# Side-chain swaps in a nanobody against Vibrio pseudouridine synthase

Target, pseudouridine synthase from Vibrio (possibly a single domain): MKLLLVELKELLKKHALWQTQEPTASAMSSQQPFSVDTLEPHEWLQWVFIQRIESMIKMGQPLPKGFEITPYFEEVWKLRPEYQEIILVLKKLDDNAK

Starting nanobody, numbered sequentially along the chain: EVQLVESGGGLVQPGGSLTLSCAASGFTFSIYSMAWYRQAPGKKRELVAGISSGGSTDYMDSVKGRFTISRDNAKNSVYLQMNSLRAEDTAVYYCATTWGWSEDADASFYVQLWGQGTLVTVSS

Here is the predicted structure of the unmutated complex.
Amino acid sequence: MKLLLVELKELLKKHALWQTQEPTASAMSSQQPFSVDTLEPHEWLQWVFIQRIESMIKMGQPLPKGFEITPYFEEVWKLRPEYQEIILVLKKLDDNAK
Amino acid sequence: EVQLVESGGGLVQPGGSLTLSCAASGFTFSIYSMAWYRQAPGKKRELVAGISSGGSTDYMDSVKGRFTISRDNAKNSVYLQMNSLRAEDTAVYYCATTWGWSEDADASFYVQLWGQGTLVTVSS
């Protein structure tokens, strides 16, 4: 799990998708799945998904079962073949959570 | 408008059956994981069953073999078939969009959207 998250962060940095400034509080308060109304897909990955998983690991909580994010990214990045390597890491993350 | 609307709750005798339905609107249903949660009076909301976008399912131990979660992407709907109902199944049942689930973790880590809930009462 931790190694896959490191790889994911490195790929986000490689593709200039990693940010240093958190989105606004309004953007982070979305009531829609994957925050589709306020966050780009990579912003959801960095500021929602990665932060939550790292917080769960820090607190000693079990990772979720049925963990599945890849289908969303396959859809929103279907015309972005340069992001395929990111999708492959997401598939490994989904597989690791069963 | 993005929402989930549950239906099908009601009063049923022990050993009976109910089918809960959840209709989704305002988002592309077919690519999201879905789950049913329930909350009995005075208890925290707990996972009942989850279903992935590809149809893989998971259940809490107490409902395995009695409950079946399913989805129909053409109707933007998820269902919970509840058989062999017991008094301890009495609760408000909530449909949810989620990116994962765990019996041991707070639902707030996974759930992205909640429905309004539908009451199931199992009583003689």
């Amino acid at each position: 799990m931790k190694l896959l998250l490191v790889e994911l962060k490195e790929l986000l940095k490689k593709h200039a998708l990693w940010q240093t400034q958190e989105p606004t509080a309004s953007a982070m308060s979305s009531q829609q799945p994957f925050s589709v109304d306020t966050l780009e897909p990579h912003e959801w990955l960095q500021w929602v998904f990665i932060q939550r998983i790292e917080s769960m690991i820090k607190m000693g909580q079990p990772l979720p079962k049925g963990f599945e994010i890849t289908p969303y990214f396959e859809e929103v990045w279907k015309l972005r073949p340069e992001y395929q390597e990111i999708i492959l890491v997401l598939k490994k993350l989904d597989d690791n959570a069963k | 408008e993005v929402q989930l609307v549950e239906s099908g709750g009601g009063l049923v005798q022990p050993g009976g059956s109910l089918t809960l339905s959840c209709a989704a609107s305002g988002f592309t249903f077919s690519i999201y994981s879905m789950a049913w949660y329930r909350q009995a009076p005075g208890k925290k909301r707990e996972l009942v069953a989850g279903i992935s976008s590809g149809g893989s399912t998971d259940y809490m131990d107490s409902v395995k073999g009695r409950f079946t979660i399913s989805r129909d992407n053409a109707k933007n709907s998820v269902y919970l078939q509840m058989n062999s109902l017991r008094a301890e199944d009495t609760a408000v049942y909530y449909c949810a969009t989620t990116w994962g689930w765990s019996e041991d973790a707070d639902a707030s880590f996974y759930v992205q959207l909640w429905g309004q809930g539908t009451l199931v009462t199992v009583s003689s």

All structures and binding outcomes here were computed, and none was measured experimentally.

## Candidate 1: Y32P and S102D

The nanobody's Tyr32, in CDR1, rested on target Pro33 and Phe34, while its CDR3 Ser102 grazed target Pro62 and Leu63. Predicted binding was essentially unchanged, so the starting design remained the reference.

Pro32 kept only target Pro33, and Asp102 settled against target Pro62. Hydrogen bonds were both gained and lost elsewhere, perhaps cancelling out.

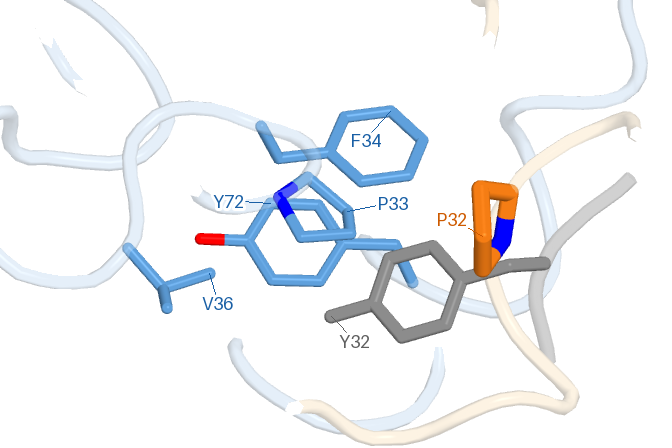
Y32P beside target Pro33 and Phe34, with the old side chain gray, the new one orange and target residues blue. Here and below, any dashes link polar atoms that lie close in one sampled model; the text goes by what most predictions agree on, which may be fewer bonds.

## Candidate 2: A107D and Q112F

In CDR3, Ala107 had no lasting contact, whereas Gln112 lay against target Pro33 and Phe34 and hydrogen-bonded to the latter's backbone. The swaps were predicted to diminish binding.

Asp107 found no partner. Phe112 additionally reached target Gln32 and Trp44, but its ring could not make the hydrogen bond. This spot may prefer a polar side chain to extra hydrophobic surface.

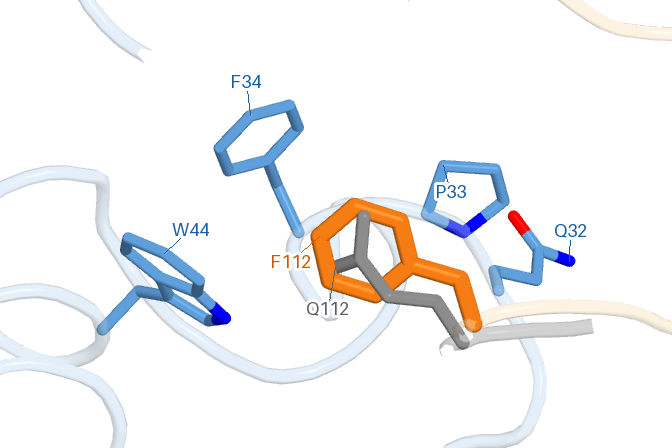
Q112F with target Gln32, Pro33, Phe34 and Trp44.

## Candidate 3: S33Q and F109Y

Ser33 in CDR1 scarcely reached target Gly66 and Glu68, and Phe109 in CDR3 leaned on target Met56, Met59 and Gln61. This candidate was predicted to boost binding and became the reference.

Gln33 hydrogen-bonded to the target's Gly66 backbone and pressed against Glu68, while Tyr109 kept both methionines. Glutamine's longer reach plausibly bridged a gap that serine left open, though either swap could have supplied the gain.

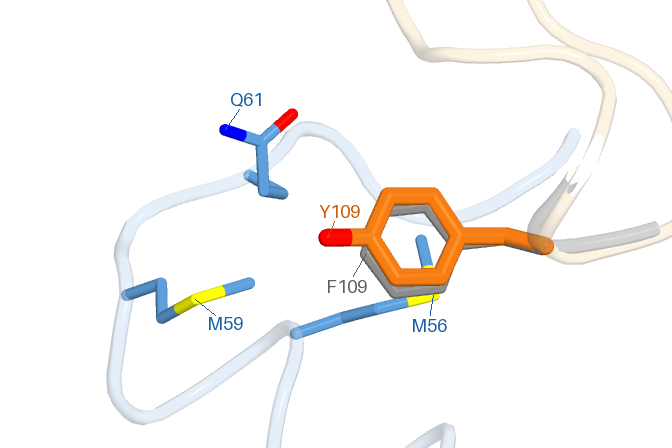
F109Y with target Met56, Met59 and Gln61.

## Candidate 4: S53G and Q112S

Ser53 in CDR2 hydrogen-bonded to target Glu68 through both backbone and side chain, and Gln112 covered target Pro33 and Phe34. Shortening both was predicted to diminish binding.

Gly53 retained only the backbone bond, and Ser112 merely skimmed the target loop. Losing the hydroxyl at 53, the packing at 112, or both could explain the decline.

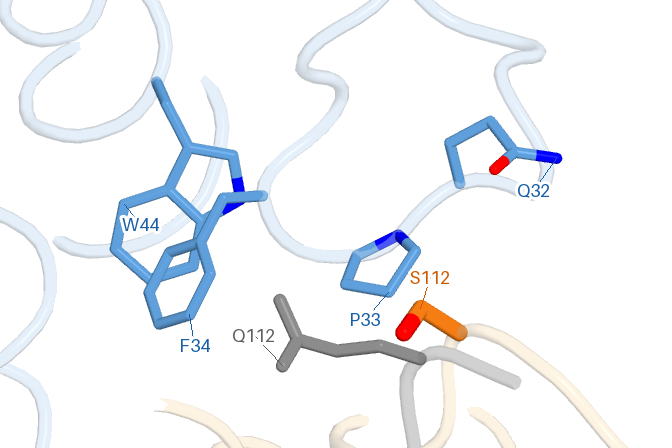
Q112S with target Gln32, Pro33, Phe34 and Trp44.

## Candidate 5: S53R and L113I

The reference held target Glu68 with Ser53 and touched target Pro33 with CDR3 Leu113. Predicted binding diminished sharply.

Arg53 kept the backbone bond and reached target Pro71, but formed no salt bridge with Glu68 despite its opposite charge. Since Ile113 preserved leucine's contact, the missing serine hydroxyl seemed the likelier cause.

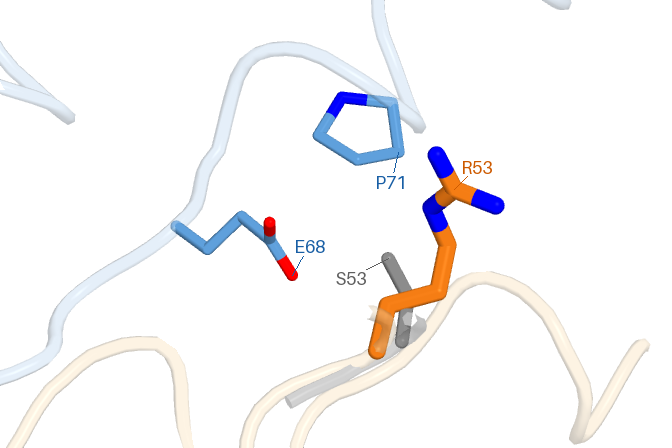
S53R with target Glu68 and Pro71.

## Candidate 6: I31W and Y32E

Within CDR1, Ile31 sat on the target helix bearing Pro71, Tyr72 and Glu75, and Tyr32 met target Pro33 and Phe34. Together, the swaps were predicted to diminish binding.

Both new residues kept the same partners, so the contacts offered little explanation. Placing glutamate's charge against nonpolar rings may have been costly.

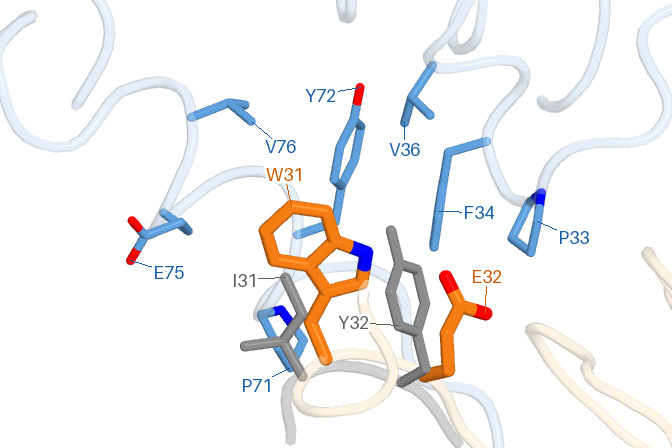
I31W and Y32E with target Pro33, Phe34, Pro71, Tyr72 and Glu75.

## Candidate 7: S52Y and G100H

Ser52 in CDR2 brushed target Glu68, while Gly100 in CDR3 lay loosely along target Pro64 to Phe67. Enlarging both was predicted to diminish binding.

Tyr52 reached target Gly66, Glu68 and Lys98. His100 packed into the target loop and hydrogen-bonded to its Lys65 backbone, but the nanobody's Trp101 shifted its own backbone bond from target Lys65 to Gly66. The added bulk may have disturbed an existing fit.

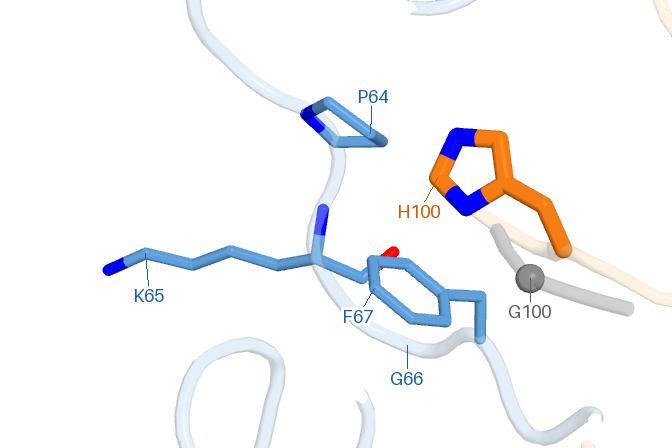
G100H with target Pro64, Lys65, Gly66 and Phe67.

## Candidate 8: S52K and D58M

Both CDR2 residues were peripheral, Ser52 near target Glu68 and Asp58 near target Lys65. Modelled binding held steady, and the reference was kept.

Lys52 lay against target Gly66 and Glu68 without a salt bridge, and Met58 made no stable contact. Charge at these positions appeared to matter little.

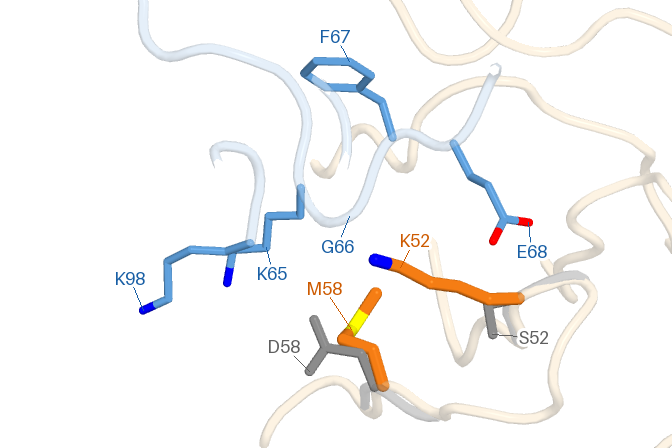
S52K and D58M with target Lys65, Gly66 and Glu68.

## Candidate 9: W101N and A105I

In CDR3, Trp101 covered target Lys65 and Gly66 and bonded backbone to backbone with Lys65, while Ala105 just reached target Gln61 and Pro62. The prediction was for diminished binding.

Asn101 kept the hydrogen bond but lost the packing. Ile105 gained target Met56 and Pro62 to Pro64, which apparently did not make up for tryptophan's broad ring.

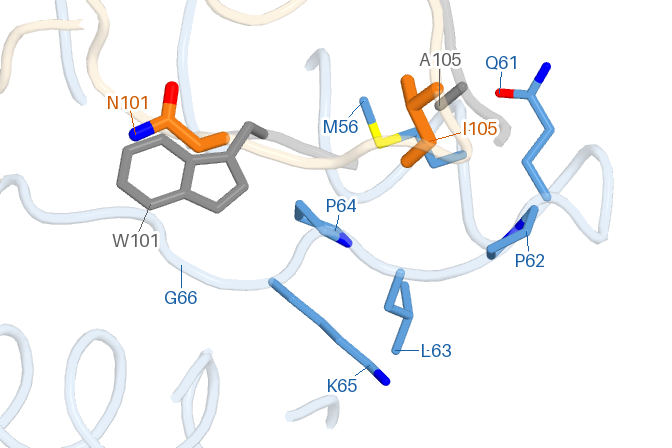
W101N and A105I with target Met56 and Gln61 to Gly66.

## Candidate 10: Q33G and Y110L

Gln33 engaged the target's Gly66 backbone and Glu68. Tyr110 in CDR3 rested on target Met56 and Pro64 and hydrogen-bonded to the Pro62 backbone. These swaps were predicted to diminish binding.

Gly33 lost steady contact, and Leu110 retained only target Pro64. Removing glutamine's reach, the aromatic ring, or both probably loosened the fit.

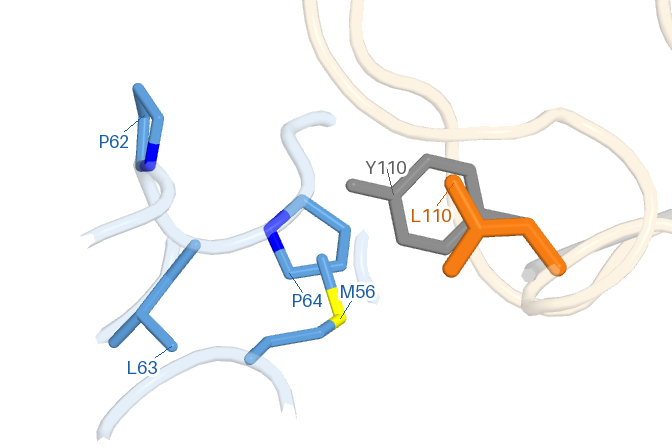
Y110L with target Met56, Pro62, Leu63 and Pro64.

## Candidate 11: S53L and S102R

Ser53 offered its hydroxyl to target Glu68, and Ser102 sat at the fringe of target Pro62 to Pro64. This pair was predicted to diminish binding greatly.

Leu53 met target Pro71, and Arg102 met target Pro62 and Pro64. Like arginine before it, Leu53 kept only the backbone bond to Glu68, again suggesting that added packing could not replace the hydroxyl.

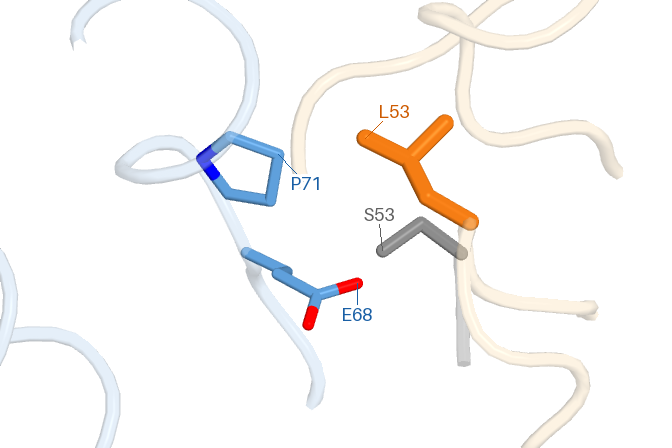
S53L with target Glu68 and Pro71.

## Candidate 12: G100A and Y110F

Gly100 hardly touched target Pro64 to Phe67, while Tyr110 contacted target Met56 and Pro64 and bonded to the Pro62 backbone. The swaps were predicted to boost binding, and both entered the reference.

Ala100 nestled against target Pro64 and Phe67, its methyl perhaps filling a space too tight for histidine. Phe110 kept the ring contacts without the hydrogen bond, which therefore looked dispensable. Neither swap was tested alone.

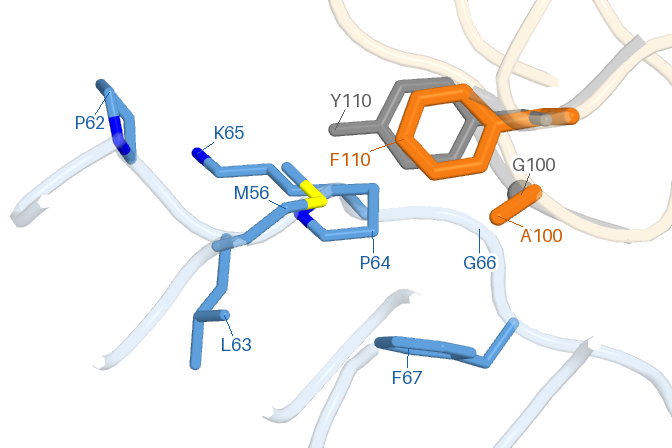
Y110F and G100A with target Met56, Pro62, Pro64 and Phe67.

## Candidate 13: S52D and T97V

Ser52 made only glancing contact with target Glu68, as did CDR3 Thr97 with target Pro33. A predicted boost in binding made this candidate the reference.

Valine, shaped like threonine but nonpolar, packed against the proline, a plausible source of the gain. Asp52 sat against target Glu68 despite their like charges. The contacts did not explain how that could help, and it may simply have been tolerated.

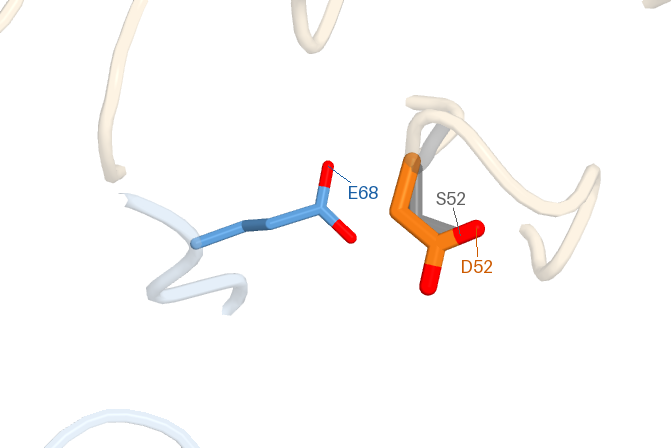
S52D with target Glu68.

## Candidate 14: F110M and Q112L

Phe110 spanned target Met56 and Pro64, and Gln112 lay on target Pro33 and Phe34. Replacing them was predicted to diminish binding.

Met110 lost target Met56, as leucine had, suggesting that a ring spanned this site better. Leu112 added target Trp44, but as with Phe112, that contact came with no overall benefit.

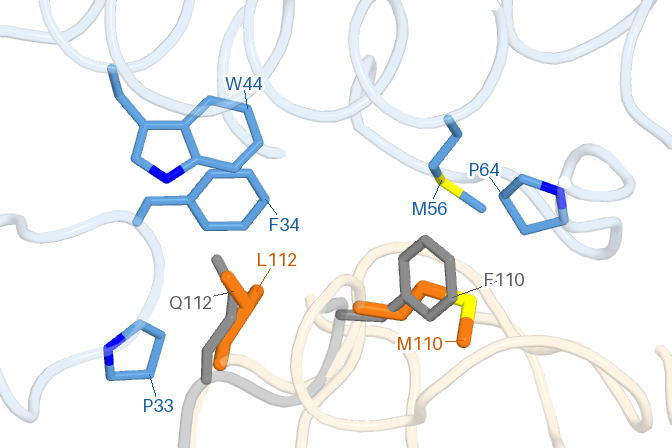
Q112L and F110M with target Pro33, Phe34, Trp44, Met56 and Pro64.

## Candidate 15: Q33A and Y109F

Gln33 bonded to the target's Gly66 backbone. Tyr109 now lay against target Arg52 and Met56, its backbone hydrogen-bonded to that arginine. Computed binding diminished.

Ala33 lost its hydrogen bond and only grazed target Glu68, while Phe109 kept its backbone bond but lost the packing. This supported the value of the Gln33 and Tyr109 pair without separating their contributions.

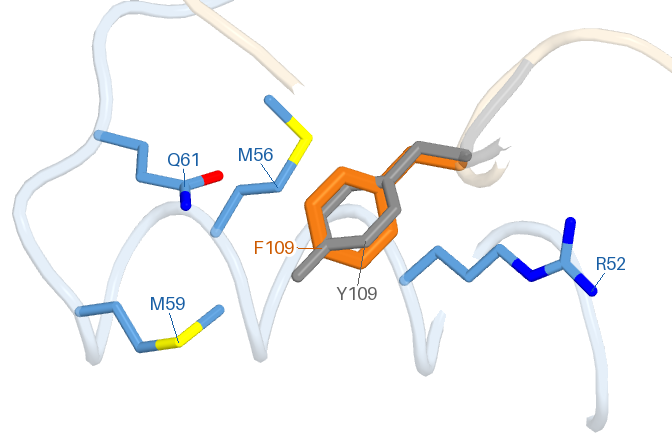
Y109F with target Arg52, Met56, Met59 and Gln61.

## Candidate 16: Y109E and F110H

The neighbouring rings of Tyr109 and Phe110 together covered target Arg52, Met56 and Pro64. The swaps were predicted to diminish binding.

Glu109 formed a salt bridge with target Arg52 but left Met56, while His110 kept its packing and hydrogen-bonded to the same arginine. The nanobody's Asp52 also gained a salt bridge to target Lys98. Polar groups must shed water to pair up, and these bonds may not have repaid that cost and the lost hydrophobic cover.

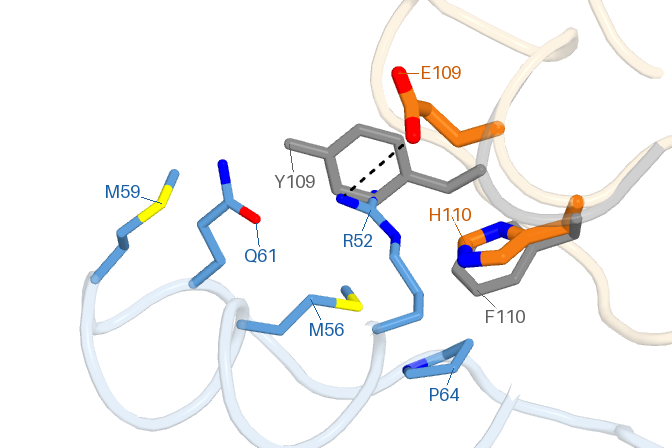
F110H and Y109E with target Arg52, Met56 and Pro64.

## Candidate 17: W99R and E103K

In CDR3, Trp99 sat among target Trp44, Phe49, Ile53, Phe67 and Ile69 and bonded backbone to backbone with Glu68. The nanobody's Glu103 brushed target Lys65. This candidate was predicted to diminish binding severely.

The complex could not be modelled reliably, leaving no new contacts to interpret. A charge in tryptophan's hydrophobic pocket was the likeliest problem, although Lys103 may have contributed.

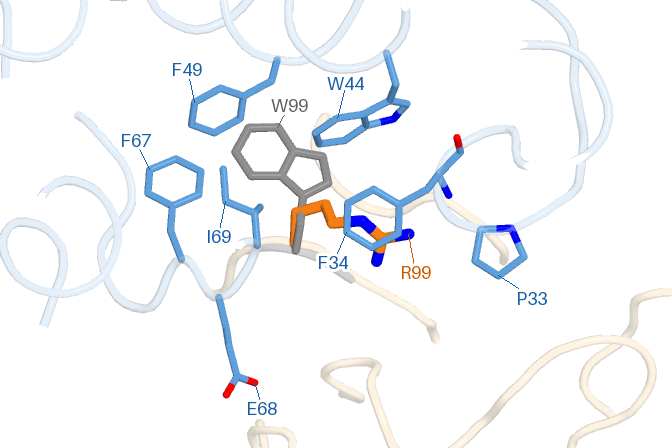
W99R with target Trp44, Phe49, Phe67, Glu68 and Ile69.

## Candidate 18: W99V and Q112H

Trp99 filled that same pocket, and Gln112 adjoined target Pro33 and Phe34. Predicted binding diminished steeply.

Val99 kept the backbone bond and most partners but fell short of target Ile53. His112 added target Trp44 and a hydrogen bond to the Phe34 backbone. The pocket probably needed tryptophan's volume as well as its nonpolar character.

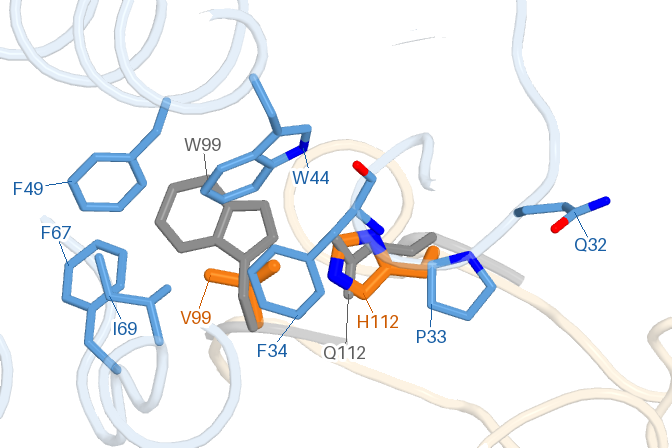
W99V and Q112H with target Phe34, Trp44, Phe49, Phe67 and Ile69.

## Candidate 19: S53Y and L113I

Ser53 gripped target Glu68 through backbone and hydroxyl, while Leu113 lightly touched target Gln31 and Pro33. The swaps were predicted to diminish binding by a wide margin.

Tyr53 lay against target Glu68 and Pro71 but lacked the side-chain hydrogen bond, and Ile113 packed along target Gln31 to Pro33. Tyrosine's hydroxyl presumably sat too far out to stand in for serine's.

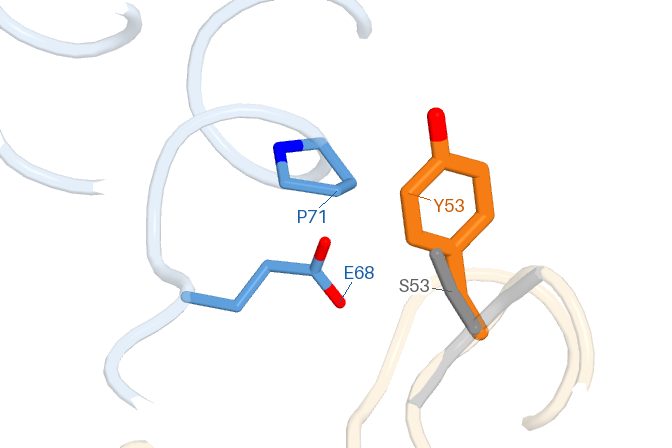
S53Y with target Glu68 and Pro71.

## The final design

Candidate 13 was best overall, carrying S33Q, S52D, T97V, G100A, F109Y and Y110F. It was predicted to boost binding greatly over the start, and its interface was modelled with confidence.

Final sequence: EVQLVESGGGLVQPGGSLTLSCAASGFTFSIYQMAWYRQAPGKKRELVAGIDSGGSTDYMDSVKGRFTISRDNAKNSVYLQMNSLRAEDTAVYYCAVTWAWSEDADASYFVQLWGQGTLVTVSS

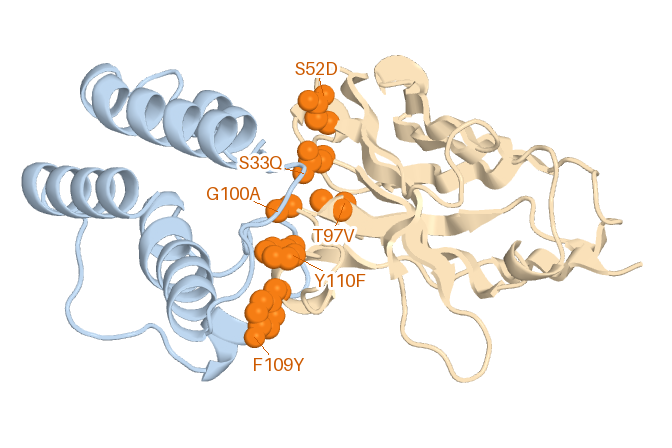
The whole final complex, with the target pale blue, the nanobody pale orange and side chains that differ from the start as orange spheres.

## What this target wants from a binder

Because swaps came in pairs, preferences at single positions remain inferences. Above all, the predictions favored nanobody Trp99 filling the hydrophobic pocket and a small Ser53 hydrogen-bonding to target Glu68. Every large decline involved replacing one of them.

Around these anchors, they favored Gln33 reaching the target's Gly66 backbone, compact nonpolar Val97 and Ala100, and a broad Trp101 over target Lys65 and Gly66. Aromatic Tyr109 and Phe110 suited the patch around target Met56, and every candidate that replaced Gln112 fared worse. Nanobody position 52 tolerated either charge.

The predictions argued against a charged or small residue at 99, bulk at 53 or 100, and trading aromatic packing for polar bonds. They favored modest additions that closed gaps while leaving the anchors intact.